Mutation trials on a minibinder against 8-oxo-dGTP diphosphatase

Target, 8-oxo-dGTP diphosphatase from Pseudomonadota: MGQNKVVAAIIKKNNLFLIVQRNRNKHLGLKWEFPGGKVLSNETSKEALIREIKEELNVTINVQEKIAEEKYKDDKIDIVLHYFLCTLQNGSMVLNEHENFAWVKKKDFNKYNFAEGDGNILSLL

Starting binder, 64 residues: SPERFEFARGLRAELERARNDDEAFDTAERFMRELRARFGSESDPDFRRLQRAASQITQRKLAQ

Backbone model:
Amino acid sequence: MGQNKVVAAIIKKNNLFLIVQRNRNKHLGLKWEFPGGKVLSNETSKEALIREIKEELNVTINVQEKIAEEKYKDDKIDIVLHYFLCTLQNGSMVLNEHENFAWVKKKDFNKYNFAEGDGNILSLL
Amino acid sequence: SPERFEFARGLRAELERARNDDEAFDTAERFMRELRARFGSESDPDFRRLQRAASQITQRKLAQ
Repeated sequence: MGQNKVVAAIIKKNNLFLIVQRNRNKHLGLKWEFPGGKVLSNETSKEALIREIKEELNVTINVQEKIAEEKYKDDKIDIVLHYFLCTLQNGSMVLNEHENFAWVKKKDFNKYNFAEGDGNILSLL
Repeated sequence: SPERFEFARGLRAELERARNDDEAFDTAERFMRELRARFGSESDPDFRRLQRAASQITQRKLAQ
């Protein structure tokens, strides 16, 4: 049995990174994360990211290289997170799923309470 | 509250007057620092509303 593959978008522009806040009623509610979701059967990682970001945030991204991979397991989930560098193309951001969003510089990541699965990626950016 | 409304109005005007992306982003981060100091908690609906407004302004500047 394999772990669930999850893709996450590291959306960067002008030294700012897009982070999103999980819905307060979900597992790890109100924690901050990089947006993304599960890769479905019959789609690639790139296709999953484009779909997830459009569904969740109503914006279009260009997906570039994969920059990291992290395993994460707790009592509710057992996943492998695949992080891809992305750029924002266009769209008016609409939060269809998340509580909030922010554009932050690397030096300010420590001001946000990130979900534990995203802890290691912060040091690699 | 009238104090929160005036604070938000002042920020919006300042952020909109930013001359370039670097100035806009620095202004937004200073706003977030002041917001955290004044409102204290992300569970405060006014905090979330003001944070979203600042993020939306930053997003619009990035889209230009």

All structures and binding changes below were computed predictions, not observations.

In trial 1, the binder was altered by D26I/E29R/R36Q, all in helix 2. Its predicted grip on the target loosened relative to the template (the best design so far, here the starting binder). Neither version could be placed reliably on the target, so contacts offered no explanation.

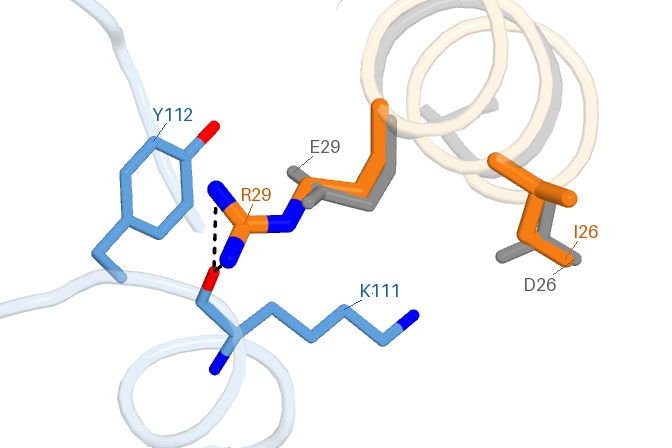
Binder mutations E29R and D26I near target K111 and Y112, with the old binder laid onto the new pose, old side chains gray, new ones orange and target residues blue. The close-ups each come from a single predicted structure, whose polar contacts are dashed; the discussion ignores those that don't recur across predictions.

Trial 2 tried Q51Y in helix 3; binding dropped, per the model. An aromatic ring replaced a polar amide, but the binder's position stayed uncertain and the cause unclear.

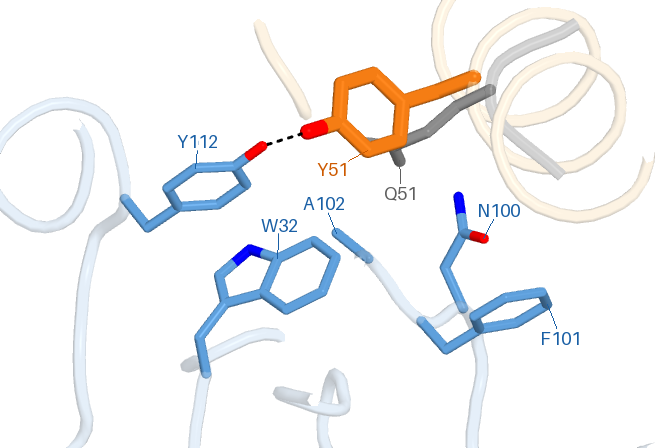
Q51Y with target W32, N100, F101, A102 and Y112.

For trial 3, mutation E29N, the predicted binding call was weaker than the template. Removing the negative charge while keeping a polar side chain did not settle the binder on the target.

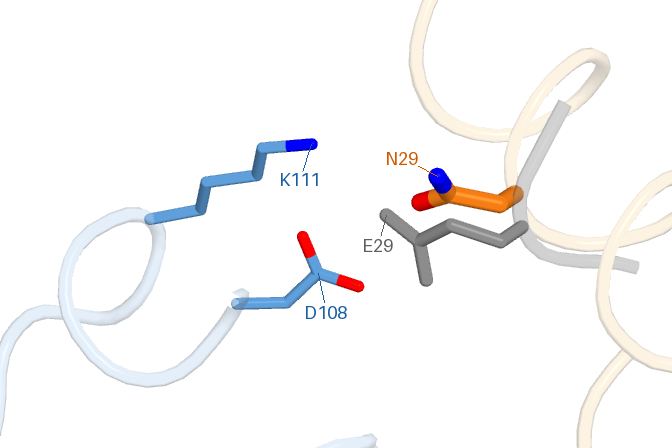
E29N with target D108 and K111.

In trial 4, R48K/Q59V was evaluated for its effect on binding, and the computed call was unfavorable. These helix 3 mutations kept one positive charge and traded an amide for a small hydrophobe. Without a dependable pose, neither could be singled out.

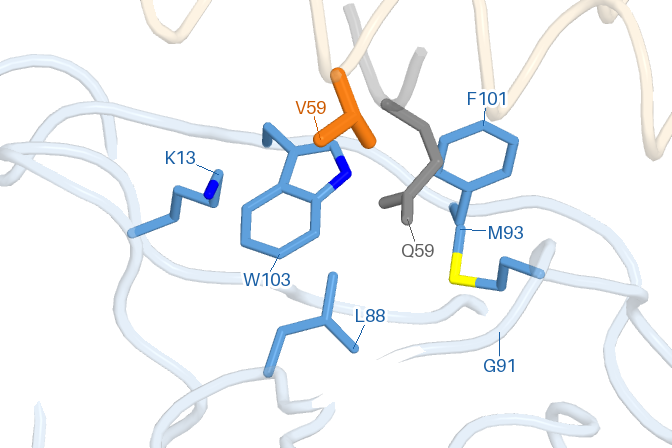
Q59V with target K13, L88, M93, F101 and W103.

The trial 5 binder, carrying L62V, was predicted to underperform the template. The mutation shortened a hydrophobic side chain near the end of helix 3, and again there were no trustworthy contacts to interpret.

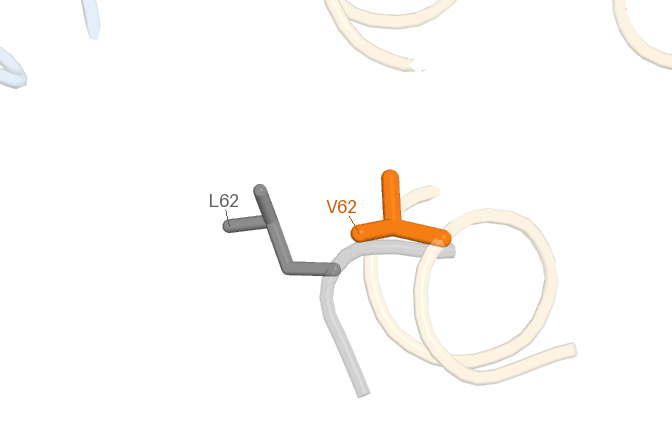
L62V, with the old binder laid onto the new pose and no target residue close enough to draw.

In trial 6, the binder was altered by E29I, and its predicted grip tightened greatly. A well-defined complex appeared, with binder I29 resting against target D108, K111 and Y112. Isoleucine presumably suited the tyrosine ring and the hydrocarbon stem of the lysine, whereas glutamate could have been repelled by D108. Since asparagine had not helped, losing the charge was evidently not enough. E29I became the template.

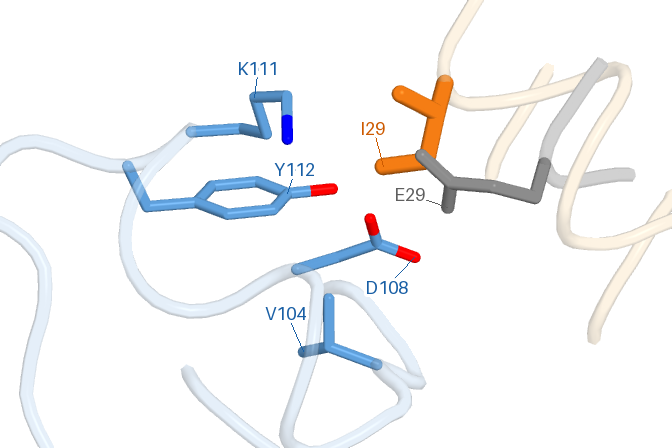
E29I with target V104, D108, K111 and Y112.

Trial 7 tried Q59E/A63L; modelled binding dropped sharply. In the template, binder Q59 lay against target F101 and hydrogen-bonded to target W103, while binder A63 had no lasting contact. The variant lost its defined pose, and either mutation could have been responsible.

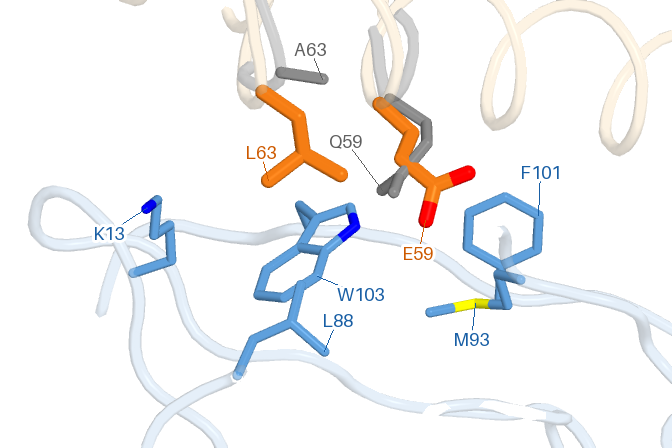
Q59E/A63L with target K13, L88, M93, F101 and W103.

For trial 8, mutation Q59E alone, the predicted call was much weaker than the template. The pose again became unreliable, so this mutation was sufficient for the loss. A charge may have been costly beside target F101 and W103 in this template.

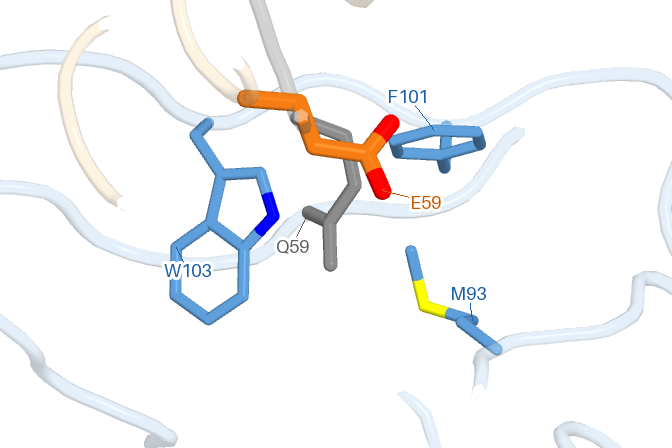
Q59E with target M93, F101 and W103.

In trial 9, S43G/Q59E was evaluated, and the computed call was strongly unfavorable. Binder S43, in the loop before helix 3, had only grazed target L30. A flexible glycine there did not offset Q59E, and the complex remained poorly defined.

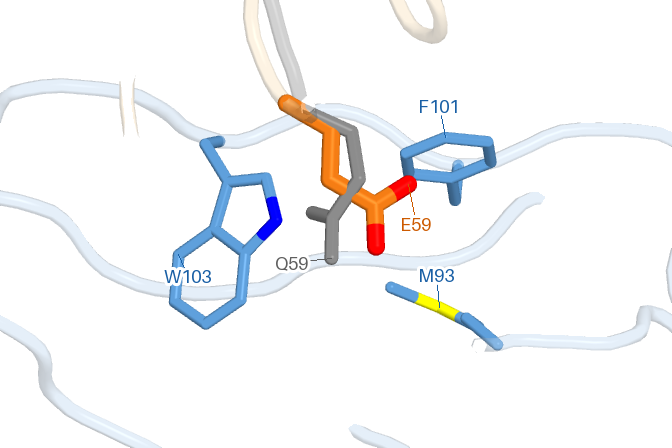
Q59E with target M93, F101 and W103.

The trial 10 binder, carrying E3A/M32R/Q59E, was predicted to outperform the template. Binder position 3, in helix 1, stayed clear of the target. Binder M32 had lain against target K111 and Y112; R32 kept the Y112 contact and hydrogen-bonded to the K111 backbone. Binder E59 nestled against target M93, F101 and W103, though without the former hydrogen bond, and the binder L62 backbone gained one to target K13.

Glutamate at 59 was therefore tolerated once E3A and M32R were present. The arginine's backbone anchor seemed the likelier reason, but neither was tested alone. All three mutations entered the template.

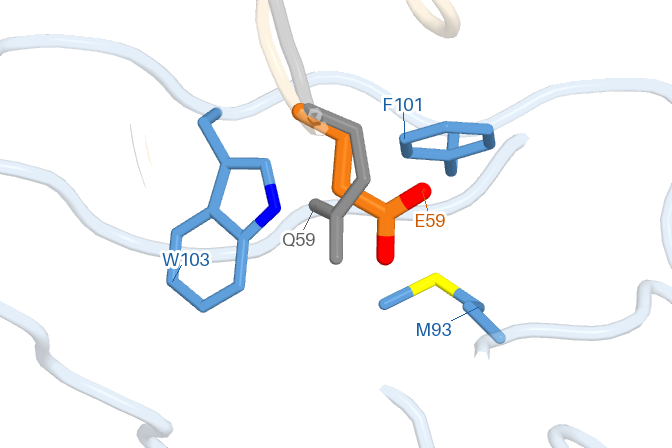
Q59E with target M93, F101 and W103.

In trial 11, the binder was altered by I29M, and its predicted grip loosened greatly. Methionine still met target D108 and K111 but lost Y112. Binder F25 shifted from target W103 to K105, and binder D26 lost its salt bridges to target K105 and K107. A new hydrogen bond from binder E59 to target W103 did not compensate. Hydrophobicity alone appeared insufficient at 29: the compact, branched isoleucine probably seated helix 2 better than a flexible chain.

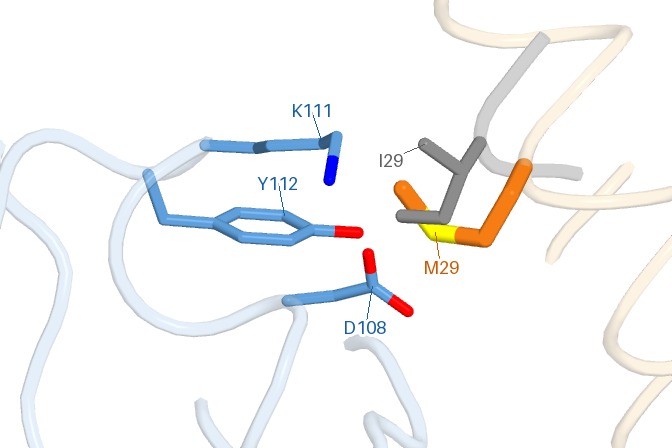
I29M with target D108, K111 and Y112.

Trial 12 tried R52L/A63L; binding rose, per the model. Binder R52 had touched target L95 and N100 and hydrogen-bonded to the E99 backbone, whereas L52 turned to the target F101 ring. Binder A63 had only brushed target K13, while L63 reached K13, L88 and S92. Binder Q51 also met target N100, and binder E59 added contact with target S92 and a hydrogen bond to the M93 backbone, although the bond from binder L62 to target K13 was lost.

Better nonpolar coverage along helix 3 plausibly outweighed the lost hydrogen bonds, but the credit could not be divided. A63L's earlier failure had come alongside Q59E, which was then damaging by itself. Both leucines joined the template.

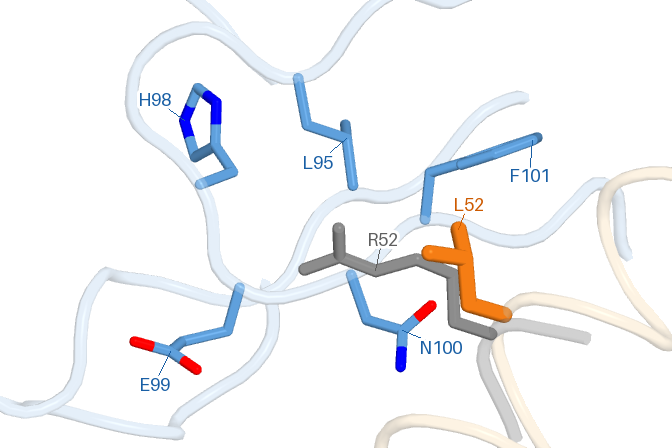
R52L with target L95, H98, E99, N100 and F101.

For trial 13, S43G/T58V, the predicted call was essentially unchanged from the template. Binder residue 43 hydrogen-bonded to target R24 through its own backbone, which glycine could do as well as serine. Binder V58 skimmed target L16 and W103, where T58 had made no regular contact. Binder F25 gained contacts with target V104, K105 and D108, while binder D26 lost its salt bridge to target K107 and binder R48 lost packing against target E99. These changes seemed to cancel, and the template was kept.

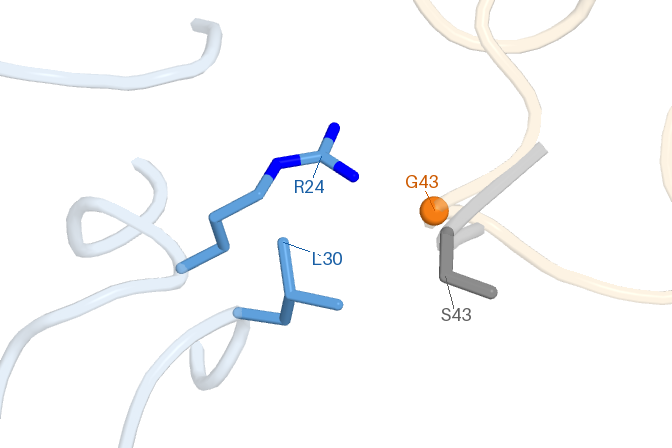
S43G with target R24 and L30.

In trial 14, L63I was evaluated, and the computed call was neutral. Isoleucine retained target K13 and S92 but not L88, suggesting that this end of the interface was less particular about shape than position 29. Leucine stayed.

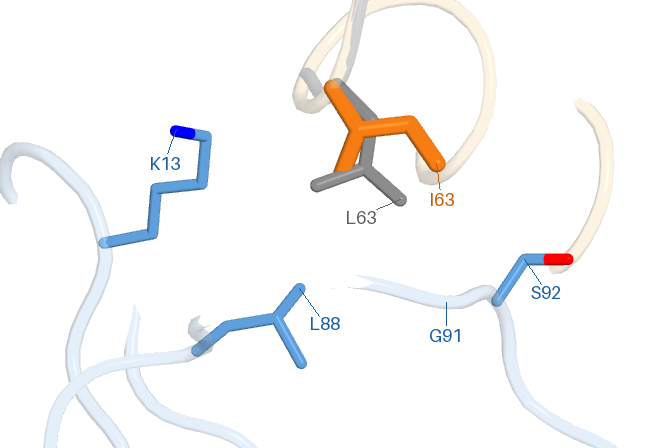
L63I with target K13, L88, G91 and S92.

The trial 15 binder, carrying D26L/R36D/S43Y, was predicted to fall far short of the template and had no reliable pose. Binder D26 had formed salt bridges with target K105 and K107, despite sitting near the like-charged D108, and leucine could not replace them. That was a plausible cause. However, the charge reversal at binder R36, which had grazed target K111, or a bulky ring at binder S43, beside target R24, could also have contributed.

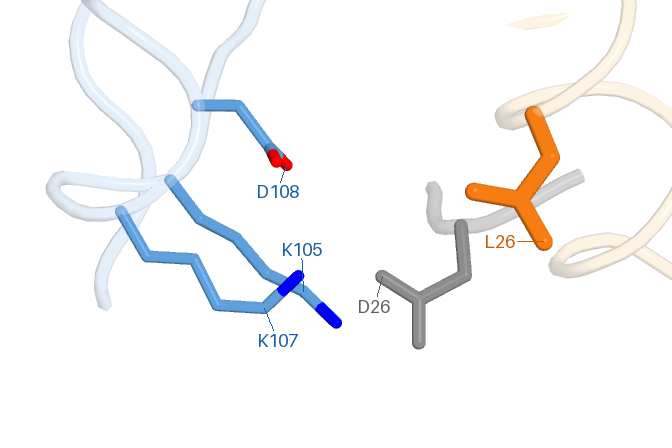
D26L with target K105, K107 and D108.

In trial 16, the binder was altered by R48Y/E59L/L63R. Its predicted grip loosened greatly, and its placement became uncertain. Binder R48, although close to the positive target R24, had made a salt bridge to target E99 and a backbone hydrogen bond to N100. Binder E59 had hydrogen-bonded to target W103 and the M93 backbone. Tyrosine could not supply the salt bridge, nor leucine the hydrogen bonds, and R63 brought positive charge to the spot beside target K13. Each was a possible cause.

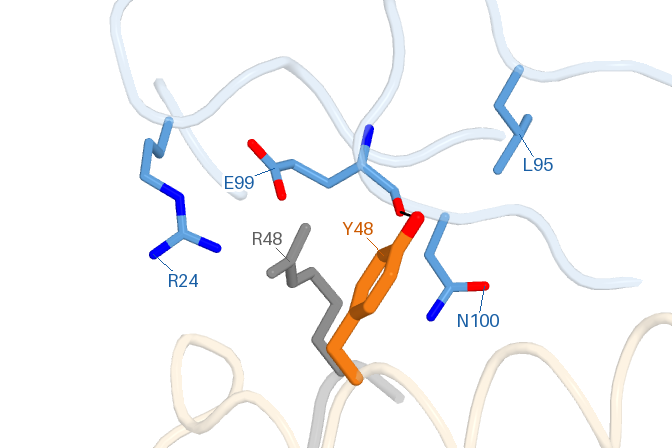
R48Y with target R24, L95, E99 and N100.

Trial 17 tried E42K; modelled binding dropped sharply, and the defined pose was lost. From the loop, binder E42 had hydrogen-bonded to target Q21 and W32. A carboxylate can accept bonds from both an amide and an indole NH, while lysine's charged amine only donates. This single mutation suggested that the loop was a real anchor.

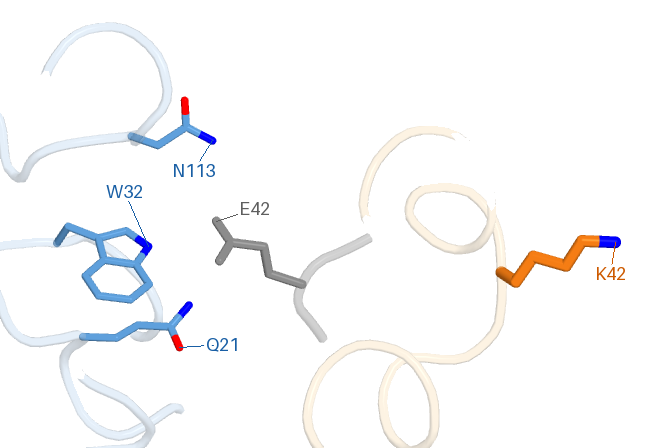
E42K with target Q21, W32 and N113, the variant laid onto the template's pose.

For trial 18, Q51H/T58V, the predicted call was weaker than the template. Binder Q51 had rested against target N100; H51 added a hydrogen bond to it and contact with target W32. Binder V58 made no lasting contact. Binder F25 gained target V104, K105 and D108, but binder D26 lost its salt bridges to target K105 and K107. Local gains may have come at the cost of seating helix 2. T58V had been part of a neutral pair, which cast suspicion on Q51H without isolating it. The template was kept.

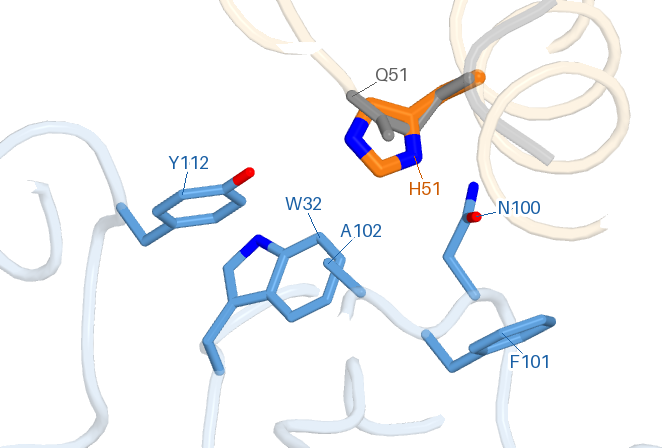
Q51H with target W32, N100, F101, A102 and Y112.

The best design overall came from trial 12 and carried E3A/E29I/M32R/R52L/Q59E/A63L. It was predicted to bind far better than the start, with a confidently modelled interface.

Final binder: SPARFEFARGLRAELERARNDDEAFDTAIRFRRELRARFGSESDPDFRRLQLAASQITERKLLQ

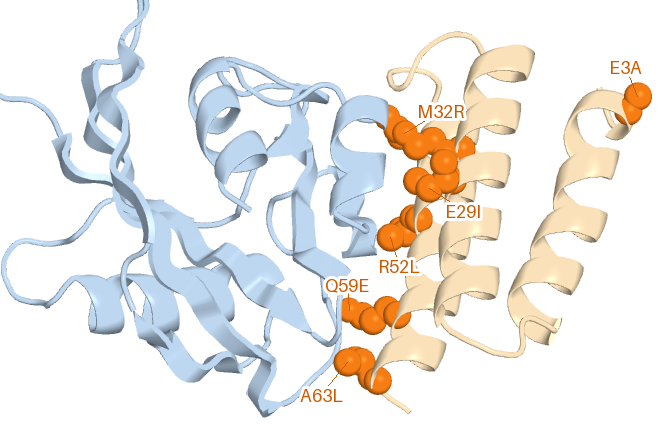
The final complex, with the target pale blue, the binder pale orange and side chains that differ from the start as orange spheres.

The predictions favored a binder that held this target through helix 2, helix 3 and the loop between them. The clearest preferences were isoleucine at binder 29, against target D108, K111 and Y112, and glutamate at binder 42, bonding to target Q21 and W32. Polar residues or methionine at 29, and lysine at 42, fared worse.

Evidence from combined mutations supported arginine at binder 32 for the target K111 backbone, leucine at 52 for target F101, and leucine at 63 near target K13 and L88, where isoleucine served about equally. It also favored keeping binder D26 for target K105 and K107, and binder R48 for target E99. Binder F25 and L62 covered target L16 and W103 in the final model, though neither was varied in that complex.

Binder position 59 favored a side chain able to lie against target F101 and hydrogen-bond to W103, with glutamate succeeding only in designs that also carried A3 and R32. Variants with rings at 51 were disfavored. Overall, the predictions favored well-fitted hydrophobes flanked by polar anchors, and did not reward new contacts that came at the expense of the binder's D26 salt bridges.